User: What surface does this antibody Fv cover on the lipoyl-binding domain-containing protein from Bacillus taeanensis?

Target: MKQVIEALYSPCHGKVEEVYVKLGAYVYEWEKLFVIRTTEQIEEVSIGISGKISKLNIQKGDIVNPDMILAELEDDFVISGSD

Starting design: VH: QVQLVQSGAEVKKPGSSVKVSCKASGGTINKIALSWVRQAPGQGLEWMGWIIHPLGLTNYAQKFQGRVIITADESSNTAYMELNSLKSEDTAVYYCAKLRVYNAAIRRGRFYLTLDIWGQGTMVTVSS VL: DIVLTQTPLSLPVSLGDQASISCRSSQSLLDSDGESSRHWYLQKPGQSPKLLIYKLSNRLSGVPDRFSGSGSGTDFTLKISRVEAEDLGVYFCSQNDQSSRVTFGAGTKLELK

The predicted pose of the binder on its target:
Amino acid sequence: MKQVIEALYSPCHGKVEEVYVKLGAYVYEWEKLFVIRTTEQIEEVSIGISGKISKLNIQKGDIVNPDMILAELEDDFVISGSD
Amino acid sequence: QVQLVQSGAEVKKPGSSVKVSCKASGGTINKIALSWVRQAPGQGLEWMGWIIHPLGLTNYAQKFQGRVIITADESSNTAYMELNSLKSEDTAVYYCAKLRVYNAAIRRGRFYLTLDIWGQGTMVTVSS
Amino acid sequence: DIVLTQTPLSLPVSLGDQASISCRSSQSLLDSDGESSRHWYLQKPGQSPKLLIYKLSNRLSGVPDRFSGSGSGTDFTLKISRVEAEDLGVYFCSQNDQSSRVTFGAGTKLELK
């Protein structure tokens, strides 16, 4: 079965203040993944699917913008259990 | 896996209101996103609105703006859809469905959505 | 508001036939994420709708590989290479607009001749 990779883009221009996940980590829907500080506020970043972090492109202190992919997830639409 | 169980069928008079419940199990209502969709007899699917509880956001179809209220109650693990000022054309099966949100989930006002787990439906009949 | 036009509205088939269902959007969906907003649902008689294909061409887990989705521009298509009895029902295309509102097509009833 082909894996579906979902890109997670930055919601804003800002500085990465926190990264709560590591490469290979499993995340659940709506878990807080990153915190990005803008000039006006702090933006919490999450995604409404679950899966494994297959690529992590940022670390604390990085400057990001809306065109940047922060992470990639392997979508877990796979039914558990083997045949 | 989340399961969604809806309240039973209702018969209503024109001008009244209906409140359909959607109880979640295998998940917590405040940690999921839900949509409401209806289907009139012999007709297609009509999206009514969604609530994304983790973000505190709601969105309603323009047709239902001002008549529909979508809420949730964490203590009962139950979401609700209330439709006011009922008319005979509101006779339909009402579904709740769990949303999956892809790509740009955090970009303001832009979510790509699927409805991947559906409740069993609730028939609401509006007749005089 | 986006209108999705499905064709045909009724598709009589014999088992083993190839089936093709088209969906056309009334508005351009050609932004960078256009494919991510296009989905297909199946509603079998007496059942709730179920997601079948998401993001244009991705089959949900457990969906047979005889189902395929494709599209470009304002048009997208669902194909069934060999129709089986379990495939009968009503197929709905779906799309999200730029405000994340959901639209469904009118449905295509796949039924035996």

Expert: It covers a patch of strands and loops where the target's hydrophobic Trp30, Ile49 and Phe77 lie among acidic Glu6, Glu29 and Asp75. Numbering is sequential along each chain; binder residues are marked VH or VL. The structures are modeled, so every effect on binding is a prediction, not a measurement.

User: What does VH Ile52→Tyr/VH Arg108→Lys/VL Ser61→Arg do?

Expert: This mutant is predicted to bind more weakly than the start. Originally, VH Ile52 in CDR-H2 rests against target Trp30, VL Ser61 meets Ile79, and VH Arg108 grazes Gln41 and Glu43. The mutant has no reliable pose, leaving the cause unclear.

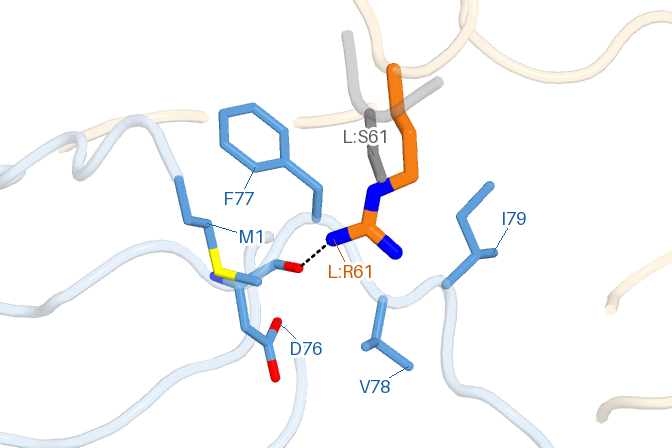
VL Ser61→Arg is shown with the old side chain gray, the new one orange, and target residues including Phe77 and Ile79 blue. Only one of the repeated predictions is pictured each time, with dashes for its possible hydrogen bonds; the text counts only contacts that most of the models share.

User: And VH Val101→Gly, in CDR-H3?

Expert: Predicted binding is stronger, making this the best design so far. Glycine gives up valine's contact with target Trp30 but keeps the backbone hydrogen bond to Gly48. VH Ala33 and VH Phe111 now reach Trp30, suggesting that removing the side chain lets them close around the ring.

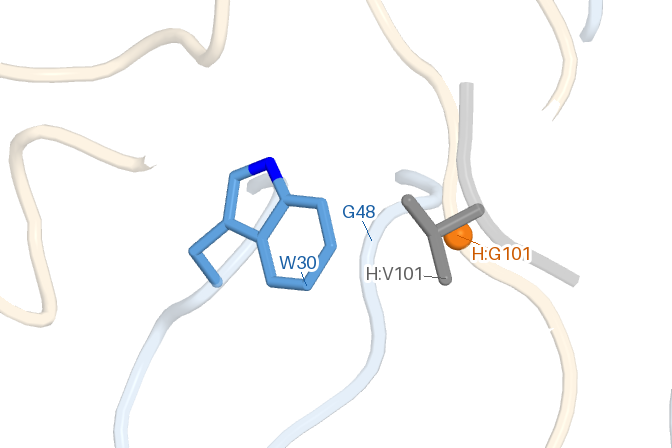
VH Val101→Gly is shown beside target Trp30 and Gly48.

User: Building on that, what about VH Arg100→Ser?

Expert: It is predicted to bind more weakly, so arginine stays. Arginine lies against target Ile49 and forms a salt bridge with Asp75. Serine, short and neutral, loses the bridge and only skims the surface.

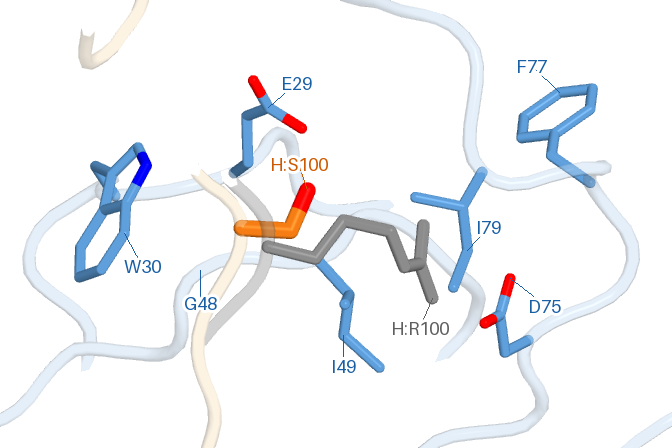
VH Arg100→Ser is shown with target Glu29, Ile49 and Asp75.

User: How does the framework replacement VL Tyr54→Arg fare?

Expert: Predicted binding is about the same, and it is not kept. Tyrosine makes only glancing contacts here, whereas arginine forms salt bridges with target Glu6 and Asp75 and touches Phe77. The cost of stripping water from those charges may cancel the gain.

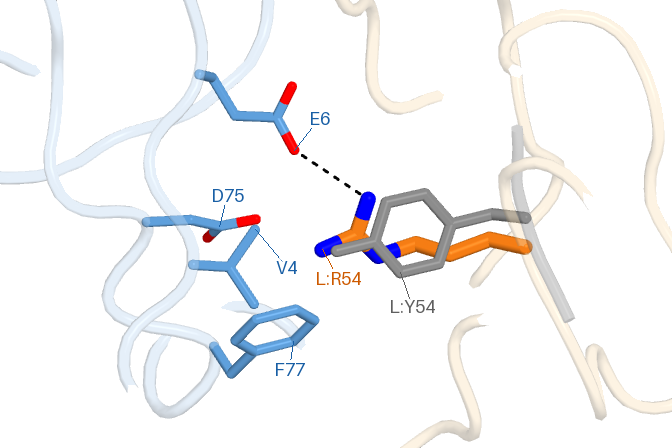
VL Tyr54→Arg appears with target Glu6, Asp75 and Phe77.

User: What about VH Asn103→Asp in CDR-H3?

Expert: Predicted binding is weaker. Asparagine's contact with target Tyr9 disappears and the binder shifts: VH Tyr102 leaves Glu6 and Ile49 for Leu8, Tyr9 and Ile47, while VH Phe111 loses Trp30. A negative charge probably suits this acidic surface poorly.

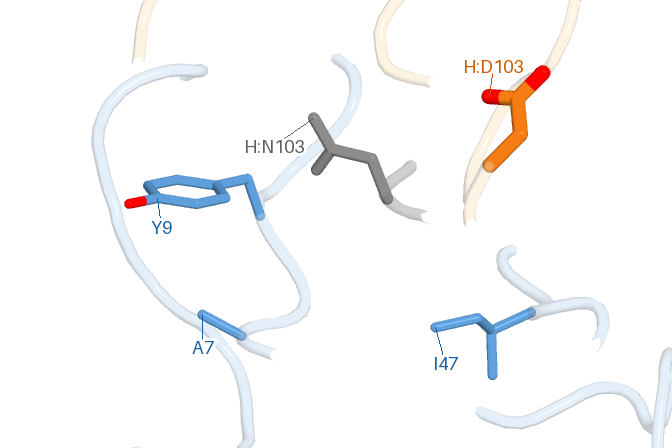
VH Asn103→Asp is shown near target Ala7, Tyr9 and Ile47.

User: And VH Lys98→Arg, at the base of that loop?

Expert: The mutant is predicted to bind more weakly. Both side chains form a salt bridge with target Glu29, but the pose moves with arginine. Its broader charged group may not fit the same arrangement.

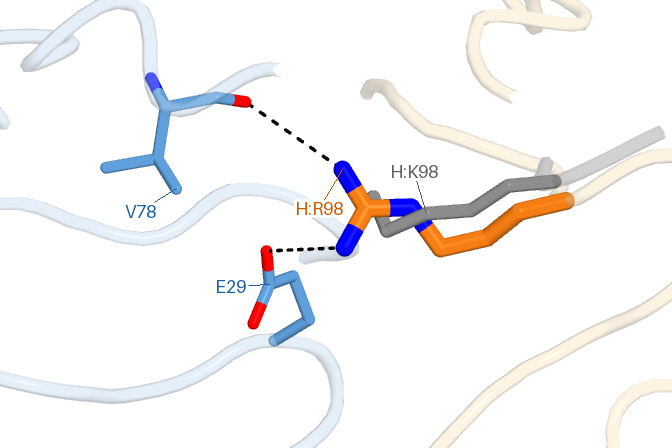
VH Lys98→Arg appears with target Glu29 and Val78.

User: What happens with VH Gly101→His/VH Asn103→Val/VH Phe111→Leu?

Expert: Predicted binding is much weaker. In the best design so far, these positions contact target Gly48, Tyr9 and Trp30, respectively. Crowding at VH position 101 is plausible, but the mutant cannot be placed with confidence, and no replacement can be singled out.

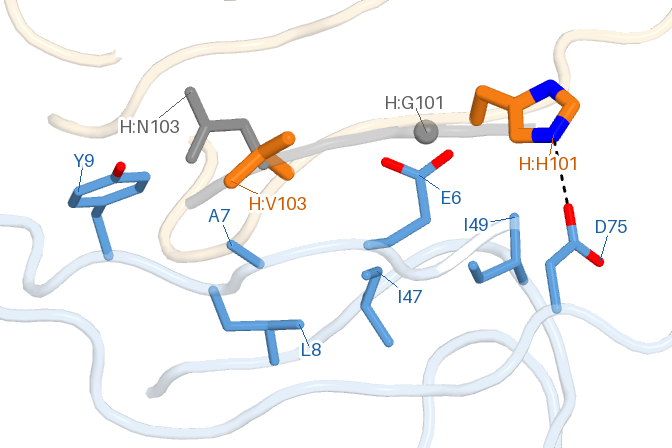
VH Gly101→His/VH Asn103→Val is shown with target Glu6, Tyr9 and Ile49.

User: And VH Arg100→Trp/VH Asn103→His/VH Arg108→Ser?

Expert: This combination is predicted to bind far more weakly. Tryptophan still meets target Ile49 and adds Ile79, and histidine retains Tyr9, but the arginines' salt bridges to Asp75 and Glu43 vanish. Serine also loses Pro11, making just a backbone hydrogen bond to Glu43. New backbone bonds to target Ser46 and Ile49 apparently cannot offset the losses, which include two positive charges.

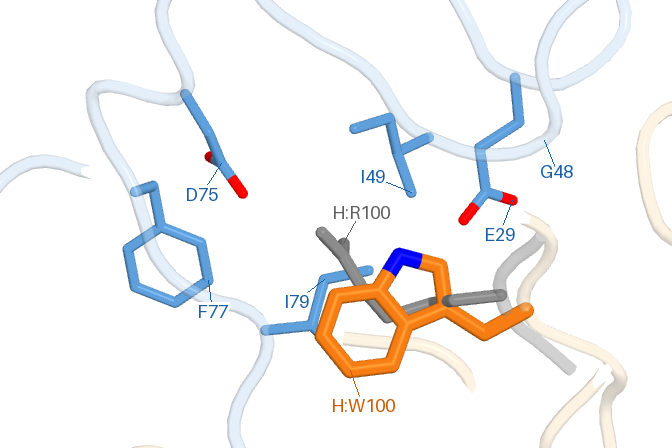
VH Arg100→Trp is drawn with target Ile49, Asp75 and Ile79.

User: What does VH Lys31→Arg/VH Arg100→Ser/VH Gly101→Tyr give?

Expert: Much weaker predicted binding, with no dependable pose. Beforehand, VH Lys31 in CDR-H1 only brushes the target, while the other two hold Ile49, Asp75 and Gly48. The serine is already unfavorable alone, and a bulky tyrosine may add to the damage.

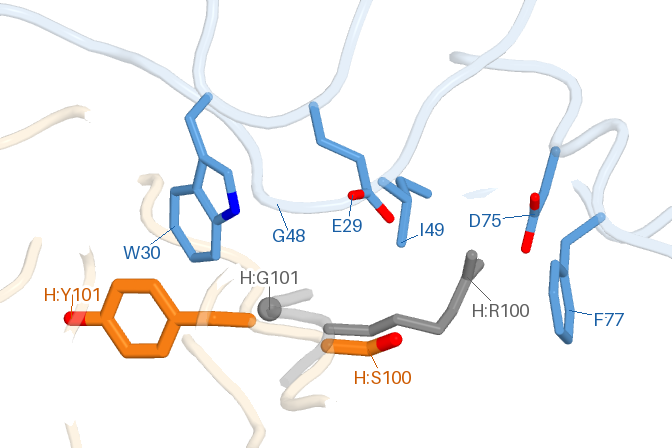
VH Arg100→Ser/VH Gly101→Tyr appears with target Trp30, Gly48 and Asp75.

User: How about VH Asn103→Gly/VL Asp33→Arg/VL Leu60→Ile?

Expert: This mutant is predicted to bind more tightly, and all three replacements carry forward. VH Gly103 trades contact with target Tyr9 for a backbone hydrogen bond to Glu6. VL Arg33 in CDR-L1 takes up Tyr9, where aspartate has no lasting contact. VL Ile60 in CDR-L2 loses leucine's faint touch on Ile79.

Nearby, VH Ala105 gains a backbone bond with target Ser46 and leaves Pro11, while VH Ile106 settles against Pro11 and Glu43. Glycine's flexibility and the charge reversal could both help, but their shares are unresolved.

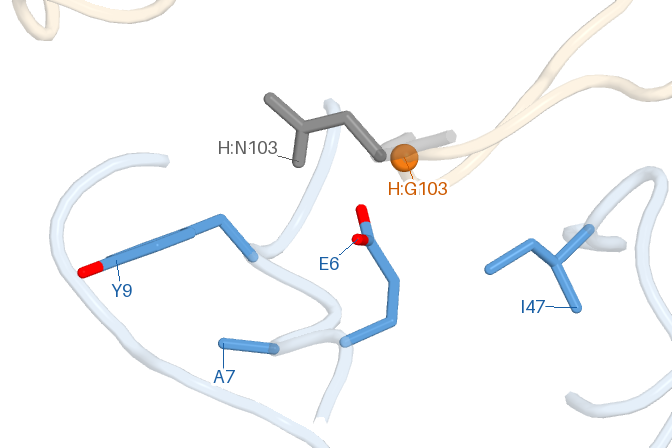
VH Asn103→Gly is shown beside target Glu6 and Tyr9.

User: From there, what does VH Gly103→Val do?

Expert: Predicted binding is far weaker. Valine contacts target Trp30, but the backbone bond to Glu6 goes, as do the contacts of VH Ala105 with Ser46 and VH Ile106 with Pro11. Despite new contacts elsewhere, a branched residue seems unable to support the loop shape glycine allows.

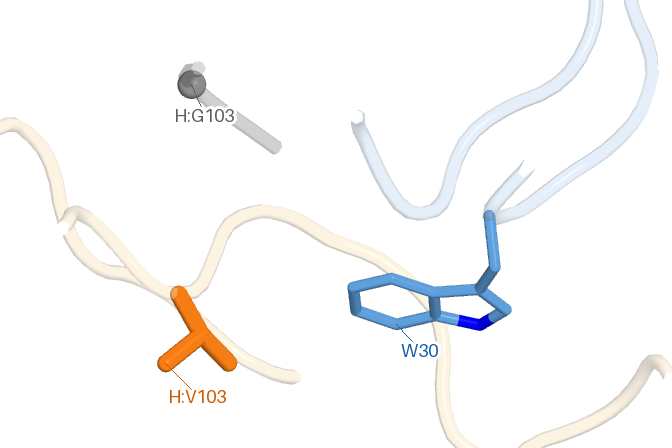
VH Gly103→Val is shown near target Trp30, with the old binder overlaid on the new pose.

User: And VH Gly101→Arg?

Expert: It is predicted to bind much more weakly. Arginine keeps the backbone bond with target Gly48, adds hydrogen bonds to Ser46 and lies against Trp30, yet VH Phe111 loses that ring. As with the original valine, a side chain here may displace better packing.

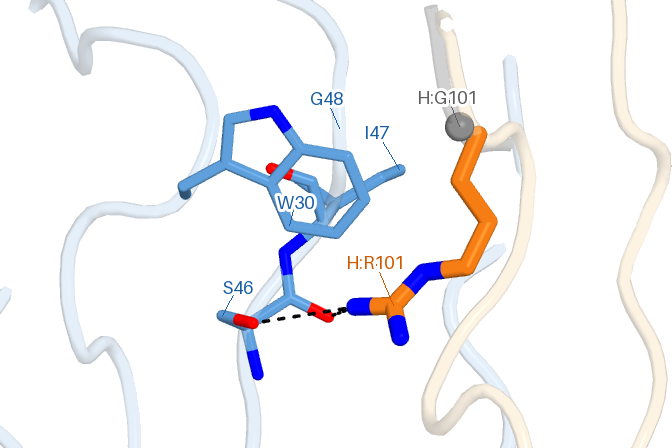
VH Gly101→Arg appears with target Trp30, Ser46 and Gly48.

User: What about VH Ile106→Thr, also in CDR-H3?

Expert: Predicted binding is stronger, and this becomes the best design so far. Threonine keeps isoleucine's contacts with target Pro11 and Val45 but drops Glu43, while VH Arg108 gains Gln41. A smaller, more polar residue may sit more comfortably beside that charged edge.

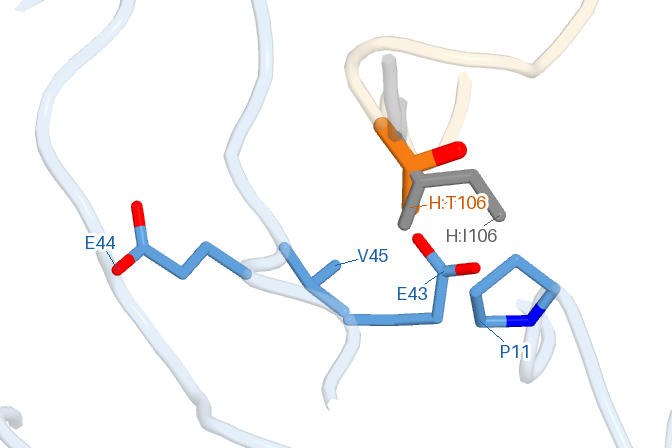
VH Ile106→Thr is drawn with target Pro11, Glu43 and Val45.

User: How does VH Gly103→Gln/VH Thr106→Ile/VL Arg33→Asp compare?

Expert: It is predicted to bind more weakly. Glutamine engages target Leu8 and Tyr9 instead of Glu6. Isoleucine has no stable hold on Pro11 or Val45, and aspartate loses arginine's contacts with Tyr9 and the Pro66 backbone. Hydrogen bonds to target Ser46 and Gln41 also go, so the loss may be spread across several positions.

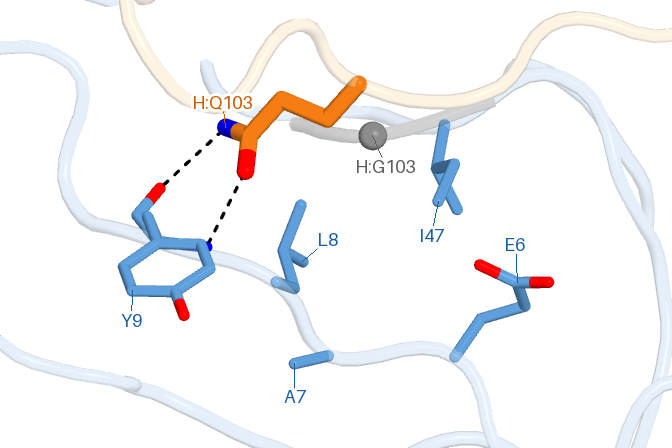
VH Gly103→Gln is shown with target Glu6, Leu8 and Tyr9.

User: And VL Tyr54→Phe?

Expert: Predicted binding is essentially unchanged, so tyrosine stays. Either ring rests against target Phe77 in this design, suggesting that the hydroxyl contributes little.

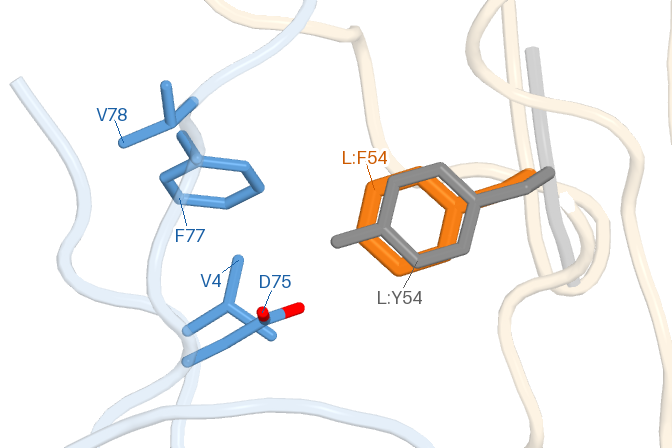
VL Tyr54→Phe appears with target Asp75 and Phe77.

User: Which design is best overall?

Expert: The one carrying VH Val101→Gly/VH Asn103→Gly/VH Ile106→Thr/VL Asp33→Arg/VL Leu60→Ile. It is predicted to bind far more tightly than the start, with a confidently modeled interface.

Final design: VH: QVQLVQSGAEVKKPGSSVKVSCKASGGTINKIALSWVRQAPGQGLEWMGWIIHPLGLTNYAQKFQGRVIITADESSNTAYMELNSLKSEDTAVYYCAKLRGYGAATRRGRFYLTLDIWGQGTMVTVSS VL: DIVLTQTPLSLPVSLGDQASISCRSSQSLLDSRGESSRHWYLQKPGQSPKLLIYKLSNRISGVPDRFSGSGSGTDFTLKISRVEAEDLGVYFCSQNDQSSRVTFGAGTKLELK

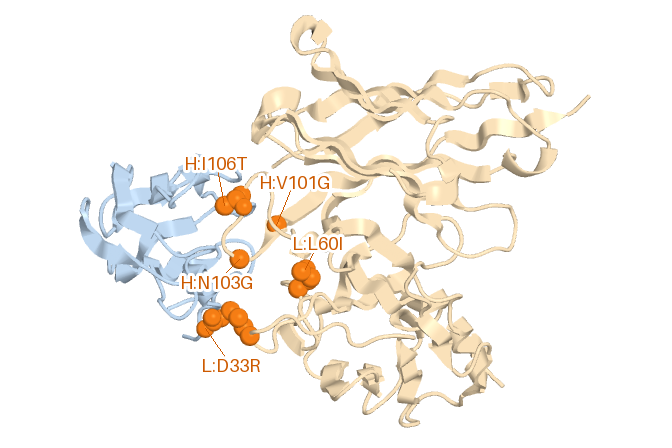
The final complex shows the target in pale blue, the binder in pale orange, and side chains that differ from the start as orange spheres.

User: What does this target want from a binder?

Expert: The predictions favor positive side chains facing its acids: VH Lys98 at Glu29, VH Arg100 at Asp75, VH Arg108 at Glu43 and VL Lys55 at Glu6. They also favor a hydrophobic cradle for target Trp30, built from VH Ala33, Ile52, Pro54, Leu55 and Phe111. Aromatic VH Tyr102 covers target Ile49, VL Arg33 lies against Tyr9, and VL position 54 tolerates some variety beside Phe77.

Within CDR-H3, glycines at VH positions 101 and 103 fare best, apparently letting the backbone bond to target Gly48, Glu6 and Ser46, while compact VH Thr106 suits Pro11 and Val45. The predictions argue against bulk at those glycines, an acid at VH position 103, removing the arginine salt bridges, or enlarging VH Lys98. Extra contacts at one position need not strengthen predicted binding, especially when its neighbors lose theirs.